Side-chain swaps in an antibody against a Prunus RGA2-like protein

The target is the disease resistance protein RGA2-like from Prunus, or possibly one domain of it: MVALPEWFQGAANTLQLLFIARCENLEALPEWLRSFISLTKLIIRGCQKLSSLPEGMRSLTSLRDLRIENCLGLERRCQRDIGEDWPKISHVPHVSFHLFD

The starting antibody Fv, numbered sequentially along each chain, is: VH: EVQLQESGPSLVKPSQTLSLTCSVTGDSITRDLWSWIRKFPGNKLEYMGYIYSSGRTYYHPSLKSRISITRDTSKNQYYLQLNSVTTEDTATYYCARSYGLYWGQGTSVTVSS VL: DIVLTQSPATLSVTPGDSVSLSCRASQSVGKNLHWYQQKSHESPRLLIKYTSTSMSGIPSRFSGSGSGTDFTLSINSVETEDFGMYFCQQNKGNPLTFGGGTKLEIK

A model of the two together, with the target as the first chain:
């Protein structure tokens, strides 16, 4: 089972920062992520099984900073203009990628 | 329109350091990743490394001990340094946006005594 | 490293012929396979991204197909401007790698 804790849903209206780290078995971010309307920063680190972003990313219009670290599949898919998931995040002012050794 | 232009020496002696500059116009180098790619005689292409929007780098494992990619954001330029070159480093060197969305014109570098 | 093997190494054709260029990966790259064209004295040009998505301005006679380990670039009715080198490239894993190329030349 690869799912985010249910209490994240309960904080959807107020949460401004979400940090998802080392979720080795997490295969998808859930579409209910769209409910995090106050979210300004999202960090995804070390989630190697993630291969795409949910369509709900388009709804995160307050999101200003998206950081994708050690998630090679997402890094490839989220490259500006060329990535297939880029349209889902093209509204985000600051999208950054890091690959740690 | 995004344009990339490589500059630097066309001839370098073995054991010296190869230094190249990529000048970028029409886009900010802080918004994407930027690559150095080379094409050997015989048409073999190799990614040498890239620099992320954050300034962090990735290097090809075979080059990691002698390569450096840096940038100057105020000049909108990024740089390649390759230490201890040999004749096997003779190639055409390209800079590119991302993994090859836009390419510079390439600069031919010969390593010989 | 993910090795990309292109075949044939050289393909000699007459304008108007239809051709297929093969790229095989040593392990699955999913759809993360891209095609570049390099004409004499020019820089490489991205033709097809993500197996089958044509870049803006690419003639419709170019198409890509495949998945996993086996990929094809098809050129329907080759034109004289199409002669040159064709490379496949994967961005599934690091290091990023290119195939050895296929030279498309006039018969």
């Amino acid at each position: 089972m690869v799912a985010l804790p249910e209490w994240f849903q309960g904080a959807a209206n107020t949460l401004q920062l979400l940090f998802i780290a080392r979720c080795e078995n997490l295969e998808a971010l859930p579409e209910w992520l769209r409910s995090f309307i106050s979210l300004t920063k999202l960090i995804i680190r070390g989630c190697q099984k993630l291969s795409s972003l949910p369509e709900g990313m388009r709804s995160l219009t307050s999101l200003r900073d998206l950081r994708i670290e050690n998630c090679l599949g997402l890094e490839r898919r989220c490259q500006r203009d060329i990535g297939e998931d880029w349209p889902k995040i093209s509204h985000v002012p600051h999208v950054s990628f890091h690959l740690f050794d | 329109e995004v344009q990339l232009q490589e500059s630097g020496p066309s001839l370098v002696k073995p054991s010296q350091t190869l230094s190249l500059t990529c000048s970028v116009t029409g886009d900010s180098i802080t918004r994407d990743l930027w690559s150095w790619i080379r094409k050997f005689p015989g048409n073999k292409l190799e990614y040498m490394g890239y620099i992320y929007s954050s300034g962090r780098t990735y290097y090809h494992p075979s080059l990691k001990s002698r390569i450096s990619i840096t940038r100057d954001t105020s000049k909108n330029q990024y740089y390649l340094q390759l230490n201890s070159v040999t004749t096997e480093d003779t190639a055409t060197y390209y800079c590119a946006r991302s993994y090859g969305l836009y390419w510079g014109q390439g600069t031919s570098v010969t390593v010989s005594s | 490293d993910i090795v990309l093997t292109q075949s044939p190494a050289t393909l000699s054709v007459t304008p108007g012929d239809s051709v297929s260029l093969s790229c095989r990966a040593s392990q699955s790259v999913g759809k993360n396979l891209h095609w570049y064209q390099q004409k004499s004295h020019e820089s490489p040009r991205l033709l097809i991204k993500y197996t089958s998505t044509s870049m803006s301005g690419i003639p419709s006679r170019f198409s890509g197909s495949g998945s996993g380990t086996d990929f094809t670039l098809s050129i329907n009715s080759v034109e004289t401007e199409d002669f040159g080198m064709y490379f496949c490239q994967q961005n599934k894993g690091n290091p990023l790698t290119f195939g050895g190329g296929t030279k498309l030349e006039i018969k």

All structures and effects of sequence changes described here come from computational prediction rather than measurement.

The first variant combines heavy-chain Tyr50→Leu with light-chain Leu96→Phe. Of the two, the starting design and this variant, the better predicted binder is the starting design. Both original residues only graze target Arg76, and the variant cannot be placed reliably on the target. Such faint contacts do not explain the loss.

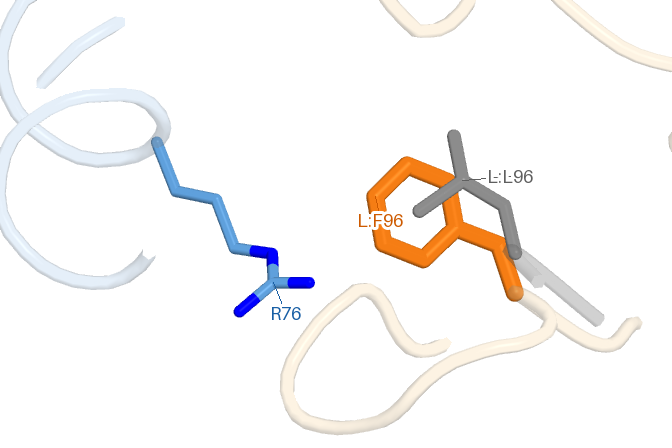
Light-chain Leu96→Phe is shown with target Arg76, the old side chain in gray, the new in orange and the target in blue. In every panel, a dashed line is a polar contact in that particular model; the description keeps to bonds found in a majority of the models.

With heavy-chain Tyr52→Gln and light-chain Gly93→Ile, the predicted grip on the target loosens. Tyr52 lies against target Glu75, Phe97 and Leu99, while Gly93 just reaches target Arg76. The variant's position is uncertain. Losing the aromatic ring may be responsible, but so may crowding a glycine site.

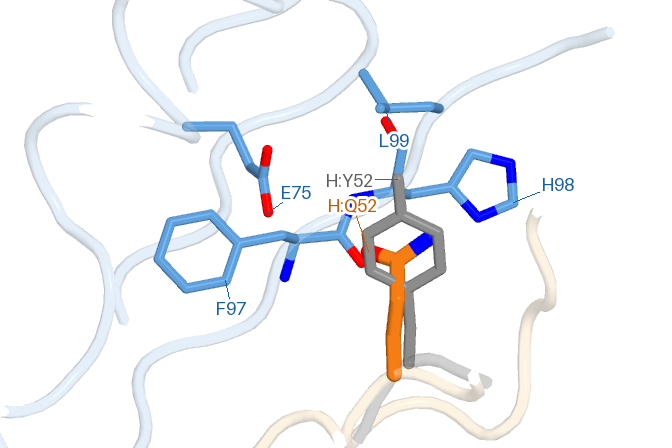
Heavy-chain Tyr52→Gln is shown with target Glu75, Phe97, His98 and Leu99.

Heavy-chain Arg31→Tyr together with light-chain Tyr50→Leu is predicted to make the antibody stick far more tightly. Arg31, in CDR-H1, sits near the like charge of target Arg80, whereas tyrosine rests against target His94 and Val95. Light-chain Leu50 keeps contact with target Glu84 but gives up Gly83 and a hydrogen bond to the Arg76 backbone.

Salt bridges to target Arg80 and Asp81 are lost elsewhere, yet heavy-chain Asp32 and Ser53 gain backbone hydrogen bonds to target Val95 and Phe97. Relieved repulsion and pairing with this target strand plausibly explain the gain, though neither swap can be credited alone. Both are carried forward.

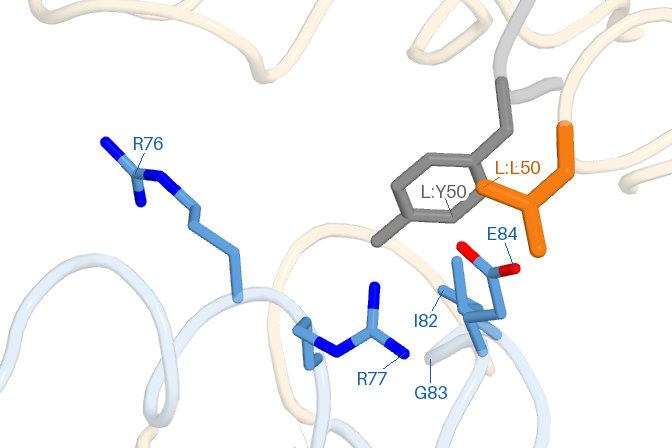
Light-chain Tyr50→Leu is shown with target Arg76, Arg77, Ile82, Gly83 and Glu84.

Between the best design so far and a heavy-chain Ser54→Gly variant, the better predicted binder is the variant. This CDR-H2 serine touches target His98 and hydrogen-bonds to the Leu99 backbone, while glycine only skims Phe97 and His98. However, heavy-chain Tyr52 and Ser53 now settle against target His98, suggesting that glycine lets the loop fit more closely. The swap is kept.

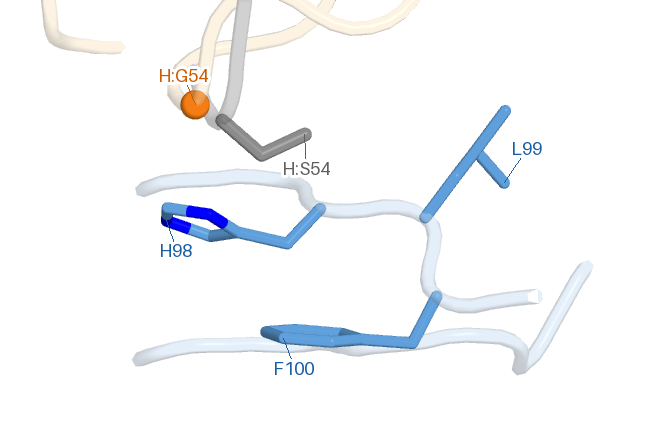
Heavy-chain Ser54→Gly is shown with target His98, Leu99 and Phe100.

With heavy-chain Arg56→Tyr, the modelled grip loosens sharply. Arginine lies along target Leu99 and forms a salt bridge with Asp101. Tyrosine touches Leu99 and Phe100 but cannot supply the charge, and heavy-chain Tyr52 and Ser53 lose target His98. The salt bridge probably helps hold the loop in place.

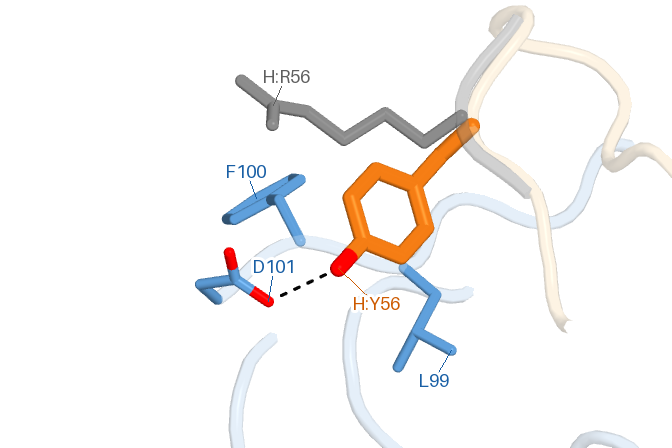
Heavy-chain Arg56→Tyr is shown with target Leu99, Phe100 and Asp101.

Put simply, heavy-chain Tyr99→Arg is expected to make the antibody stick less tightly. This CDR-H3 tyrosine hydrogen-bonds to target Glu75 and Arg76 and rests against Arg76 and Gln79. Arginine gains a salt bridge to Glu75 and keeps Gln79, but loses Arg76. A neutral, polar ring seems better suited to a site bordered by both charges.

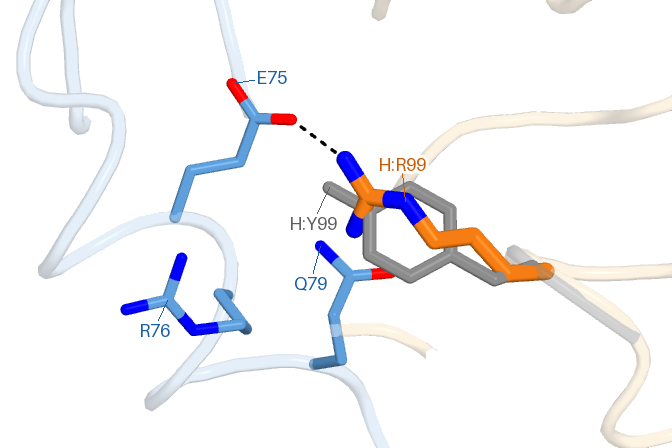
Heavy-chain Tyr99→Arg is shown with target Glu75, Arg76 and Gln79.

Of the best design so far and a heavy-chain Tyr50→Arg variant, the prediction favors the variant. Tyrosine hardly reaches target Glu75 and Arg76, whereas arginine forms a salt bridge with Glu75. Target Arg76 loses several hydrogen bonds but gains one from light-chain Asn32. Here the charge pair replaces a residue that makes little contact, which probably explains why it pays. The swap is carried forward.

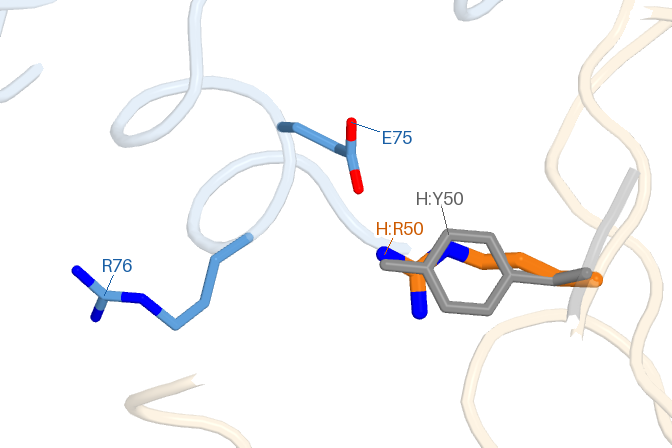
Heavy-chain Tyr50→Arg is shown with target Glu75 and Arg76.

The computed grip of the heavy-chain Tyr52→Lys variant loosens greatly. Tyr52 by now hydrogen-bonds to target Glu75 and lies against it, Phe97, His98 and Leu99. With lysine, no dependable arrangement of the complex emerges. A flexible, charged chain apparently cannot replace a broad ring on this partly hydrophobic patch.

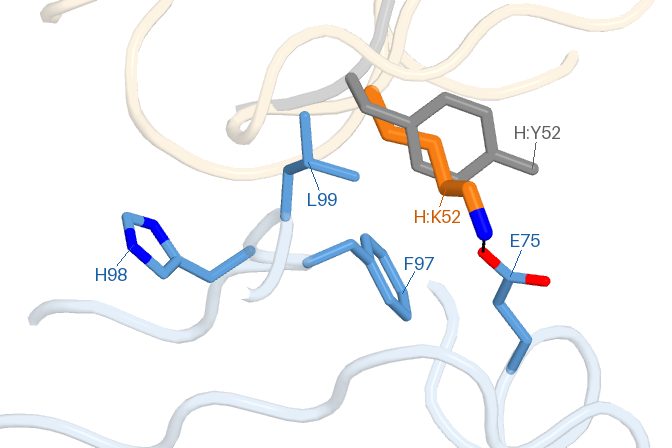
Heavy-chain Tyr52→Lys is shown with target Glu75, Phe97, His98 and Leu99.

Heavy-chain Arg97→Ile leaves the antibody predicted to stick about as before. Arginine presses against target Arg80 despite their like charges. Isoleucine almost loses that contact, and heavy-chain Asp27 regains a salt bridge to Arg80. Lost packing may offset better electrostatics, and Arg97 stays.

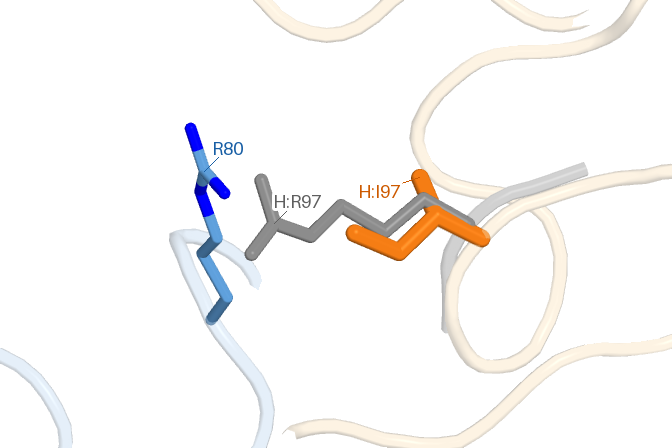
Heavy-chain Arg97→Ile is shown with target Arg80.

Against a variant with heavy-chain Ser98→Trp and Leu101→Tyr, the best design so far is the better predicted binder. Tryptophan trades serine's hydrogen bond to target Gln79 for contact with Glu75, Cys78, Gln79 and Phe97. Tyrosine keeps leucine's contacts with target Arg80, Asp81 and Ile82 and adds a hydrogen bond to Asp81. The added contacts do not explain the loss, though two large rings may crowd CDR-H3.

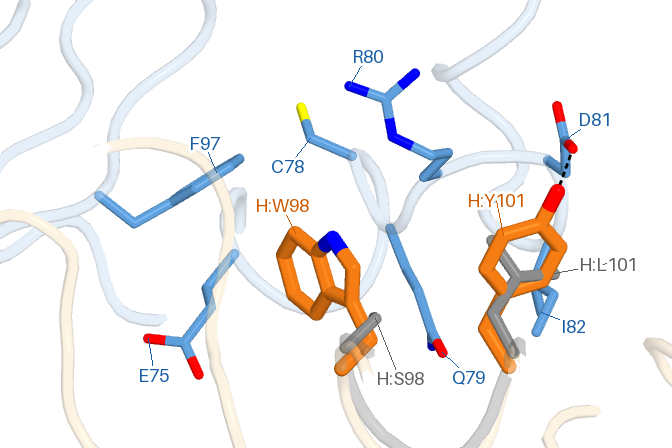
Heavy-chain Ser98→Trp and Leu101→Tyr are shown with target Glu75, Cys78, Gln79, Arg80, Asp81, Ile82 and Phe97.

With heavy-chain Tyr31→Leu and Arg50→Asn, the predicted grip loosens. Leucine keeps target His94 but loses Val95, and asparagine gives up the Glu75 salt bridge without finding a stable partner. Heavy-chain Asp32 also loses its bridge to target Arg80. Hydrogen bonds gained elsewhere seem not to compensate, and either swap could be responsible.

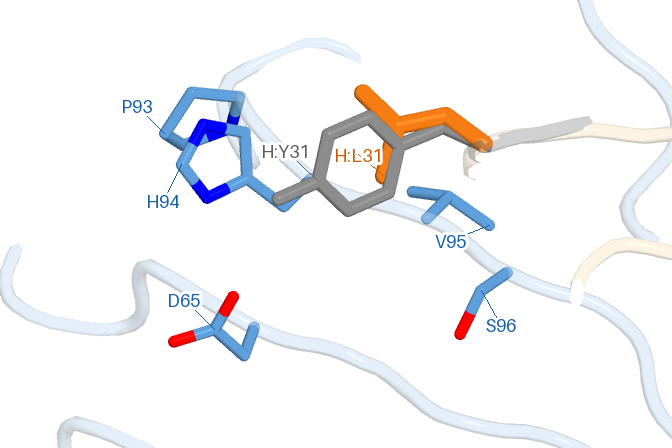
Heavy-chain Tyr31→Leu is shown with target Asp65, Pro93, His94, Val95 and Ser96.

Heavy-chain Leu101→Asp is predicted to make the antibody stick less tightly. Leucine's contacts with target Arg80, Asp81 and Ile82 give way to a negative charge beside Asp81. Repulsion between the two carboxylates is the likely cause.

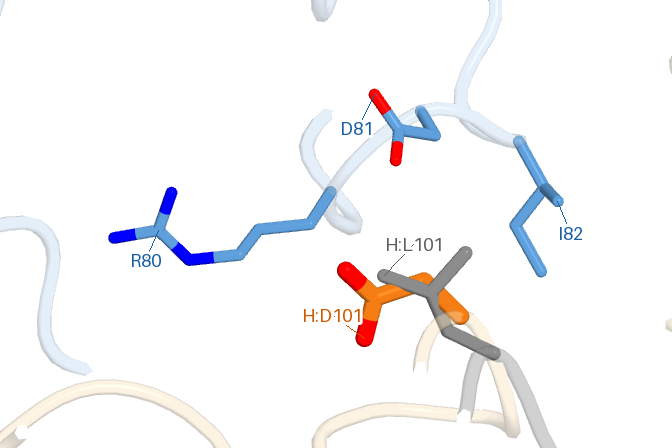
Heavy-chain Leu101→Asp is shown with target Arg80, Asp81 and Ile82.

Of the best design so far and a heavy-chain Leu101→Ile variant, neither is the better predicted binder. Isoleucine retains only target Asp81 among leucine's partners, suggesting that exact packing here matters less than avoiding a negative charge. Leucine stays.

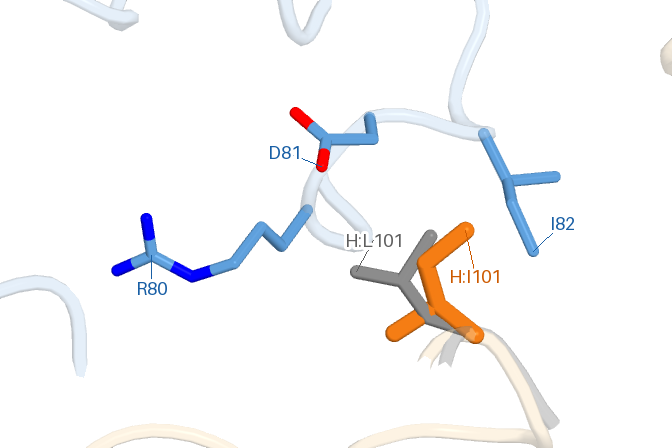
Heavy-chain Leu101→Ile is shown with target Arg80, Asp81 and Ile82.

With heavy-chain Thr57→Met, the modelled grip neither tightens nor loosens appreciably. Both residues are only in marginal contact with target Leu99, so the longer side chain seems to find nothing more to hold. Threonine is retained.

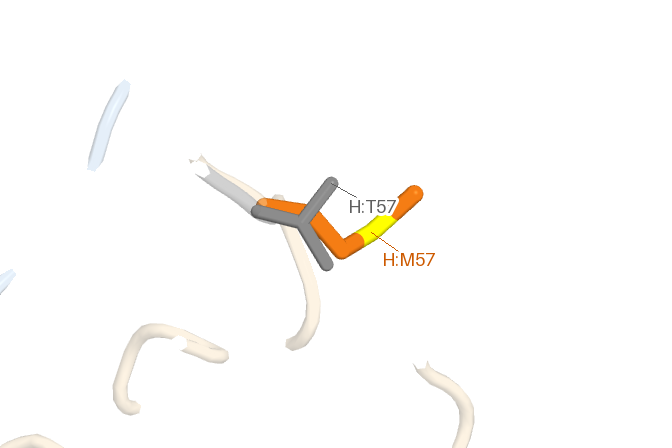
Heavy-chain Thr57→Met is shown with no target residue close enough to be drawn.

Heavy-chain Gly54→Asn with light-chain Asn32→Gln is expected to leave the antibody sticking much as before. Where glycine only skims the surface, Asn54 touches target His98 and hydrogen-bonds to the Leu99 backbone, although heavy-chain Ser53 loses His98. Light-chain Gln32 stays against target Arg76 but moves its hydrogen bond from there to Glu84. These exchanges may cancel, and neither swap is kept.

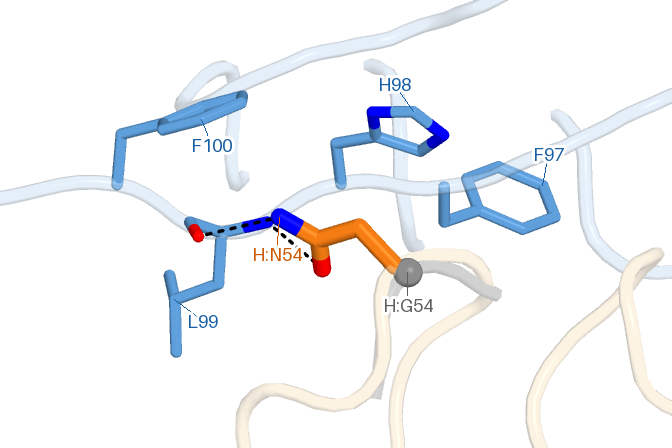
Heavy-chain Gly54→Asn is shown with target Phe97, His98, Leu99 and Phe100.

Between the best design so far and a heavy-chain Asp27→Ser variant, the prediction favors neither. Aspartate only brushes target Arg80, and serine makes no lasting contact. The position appears peripheral, and Asp27 stays.

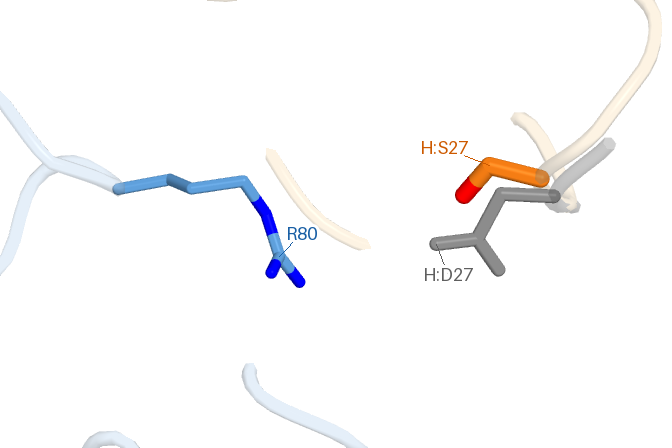
Heavy-chain Asp27→Ser is shown with target Arg80.

With heavy-chain Asp32→Leu and Leu101→Ala, the predicted grip is essentially unchanged. Leu32 replaces the salt bridge to target Arg80 with packing against Arg80 and Val95, and keeps the backbone hydrogen bond to Val95. Alanine largely withdraws from target Arg80, Asp81 and Ile82, while heavy-chain Arg97 gains a salt bridge to Asp81. Gains and losses may balance, and neither swap is adopted.

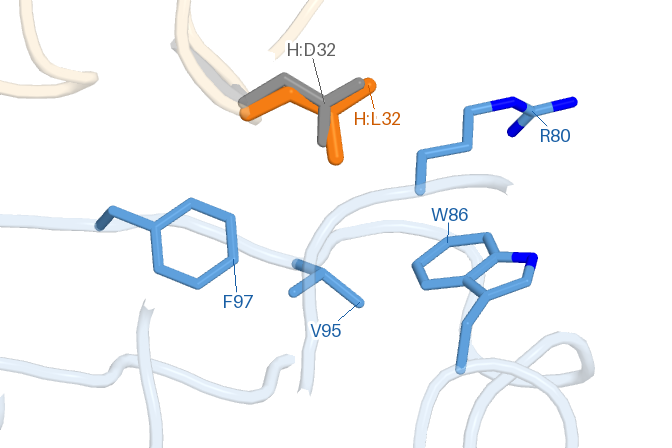
Heavy-chain Asp32→Leu is shown with target Arg80, Trp86, Val95 and Phe97.

The best design overall carries heavy-chain Arg31→Tyr, Tyr50→Arg and Ser54→Gly with light-chain Tyr50→Leu. It has a confidently modelled interface and is predicted to bind far better than the starting design.

Its sequence is: VH: EVQLQESGPSLVKPSQTLSLTCSVTGDSITYDLWSWIRKFPGNKLEYMGRIYSGGRTYYHPSLKSRISITRDTSKNQYYLQLNSVTTEDTATYYCARSYGLYWGQGTSVTVSS VL: DIVLTQSPATLSVTPGDSVSLSCRASQSVGKNLHWYQQKSHESPRLLIKLTSTSMSGIPSRFSGSGSGTDFTLSINSVETEDFGMYFCQQNKGNPLTFGGGTKLEIK

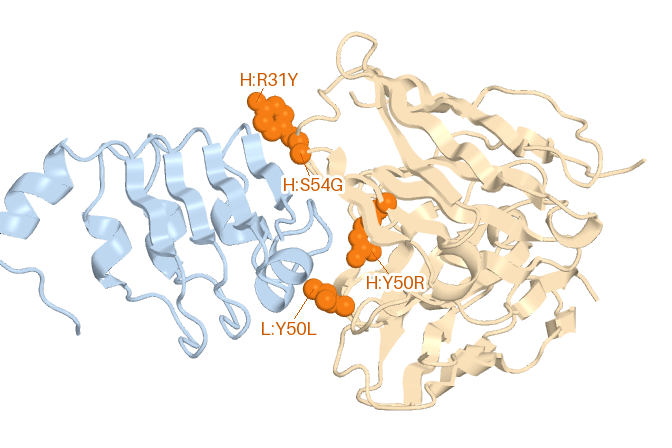
The final complex is shown with the target in pale blue, the antibody in pale orange and the changed side chains as orange spheres.

The predictions favor a binder that follows the target strand from His94 to His98. Heavy-chain residues 32 and 53 pair with its backbone, Tyr52 supplies an aromatic ring against target Phe97, His98 and Leu99, and glycine at heavy-chain 54 appears to help the fit. Heavy-chain Tyr31 covers target His94 and Val95 and light-chain Leu50 meets target Glu84, although their benefit is shown only as a pair.

Around that strand, the predictions favor arginines at heavy-chain 50 and 56, facing target Glu75 and Asp101, and a neutral tyrosine at heavy-chain 99 against target Arg76 and Gln79. Heavy-chain 27, 57 and 97 tolerate the swaps tried, and heavy-chain 101 accepts either leucine or isoleucine. The predictions argue against an acidic residue beside target Asp81, against enlarging heavy-chain 98 and 101 together, and against trading a well-seated tyrosine for a positive charge, even with target Glu75 nearby.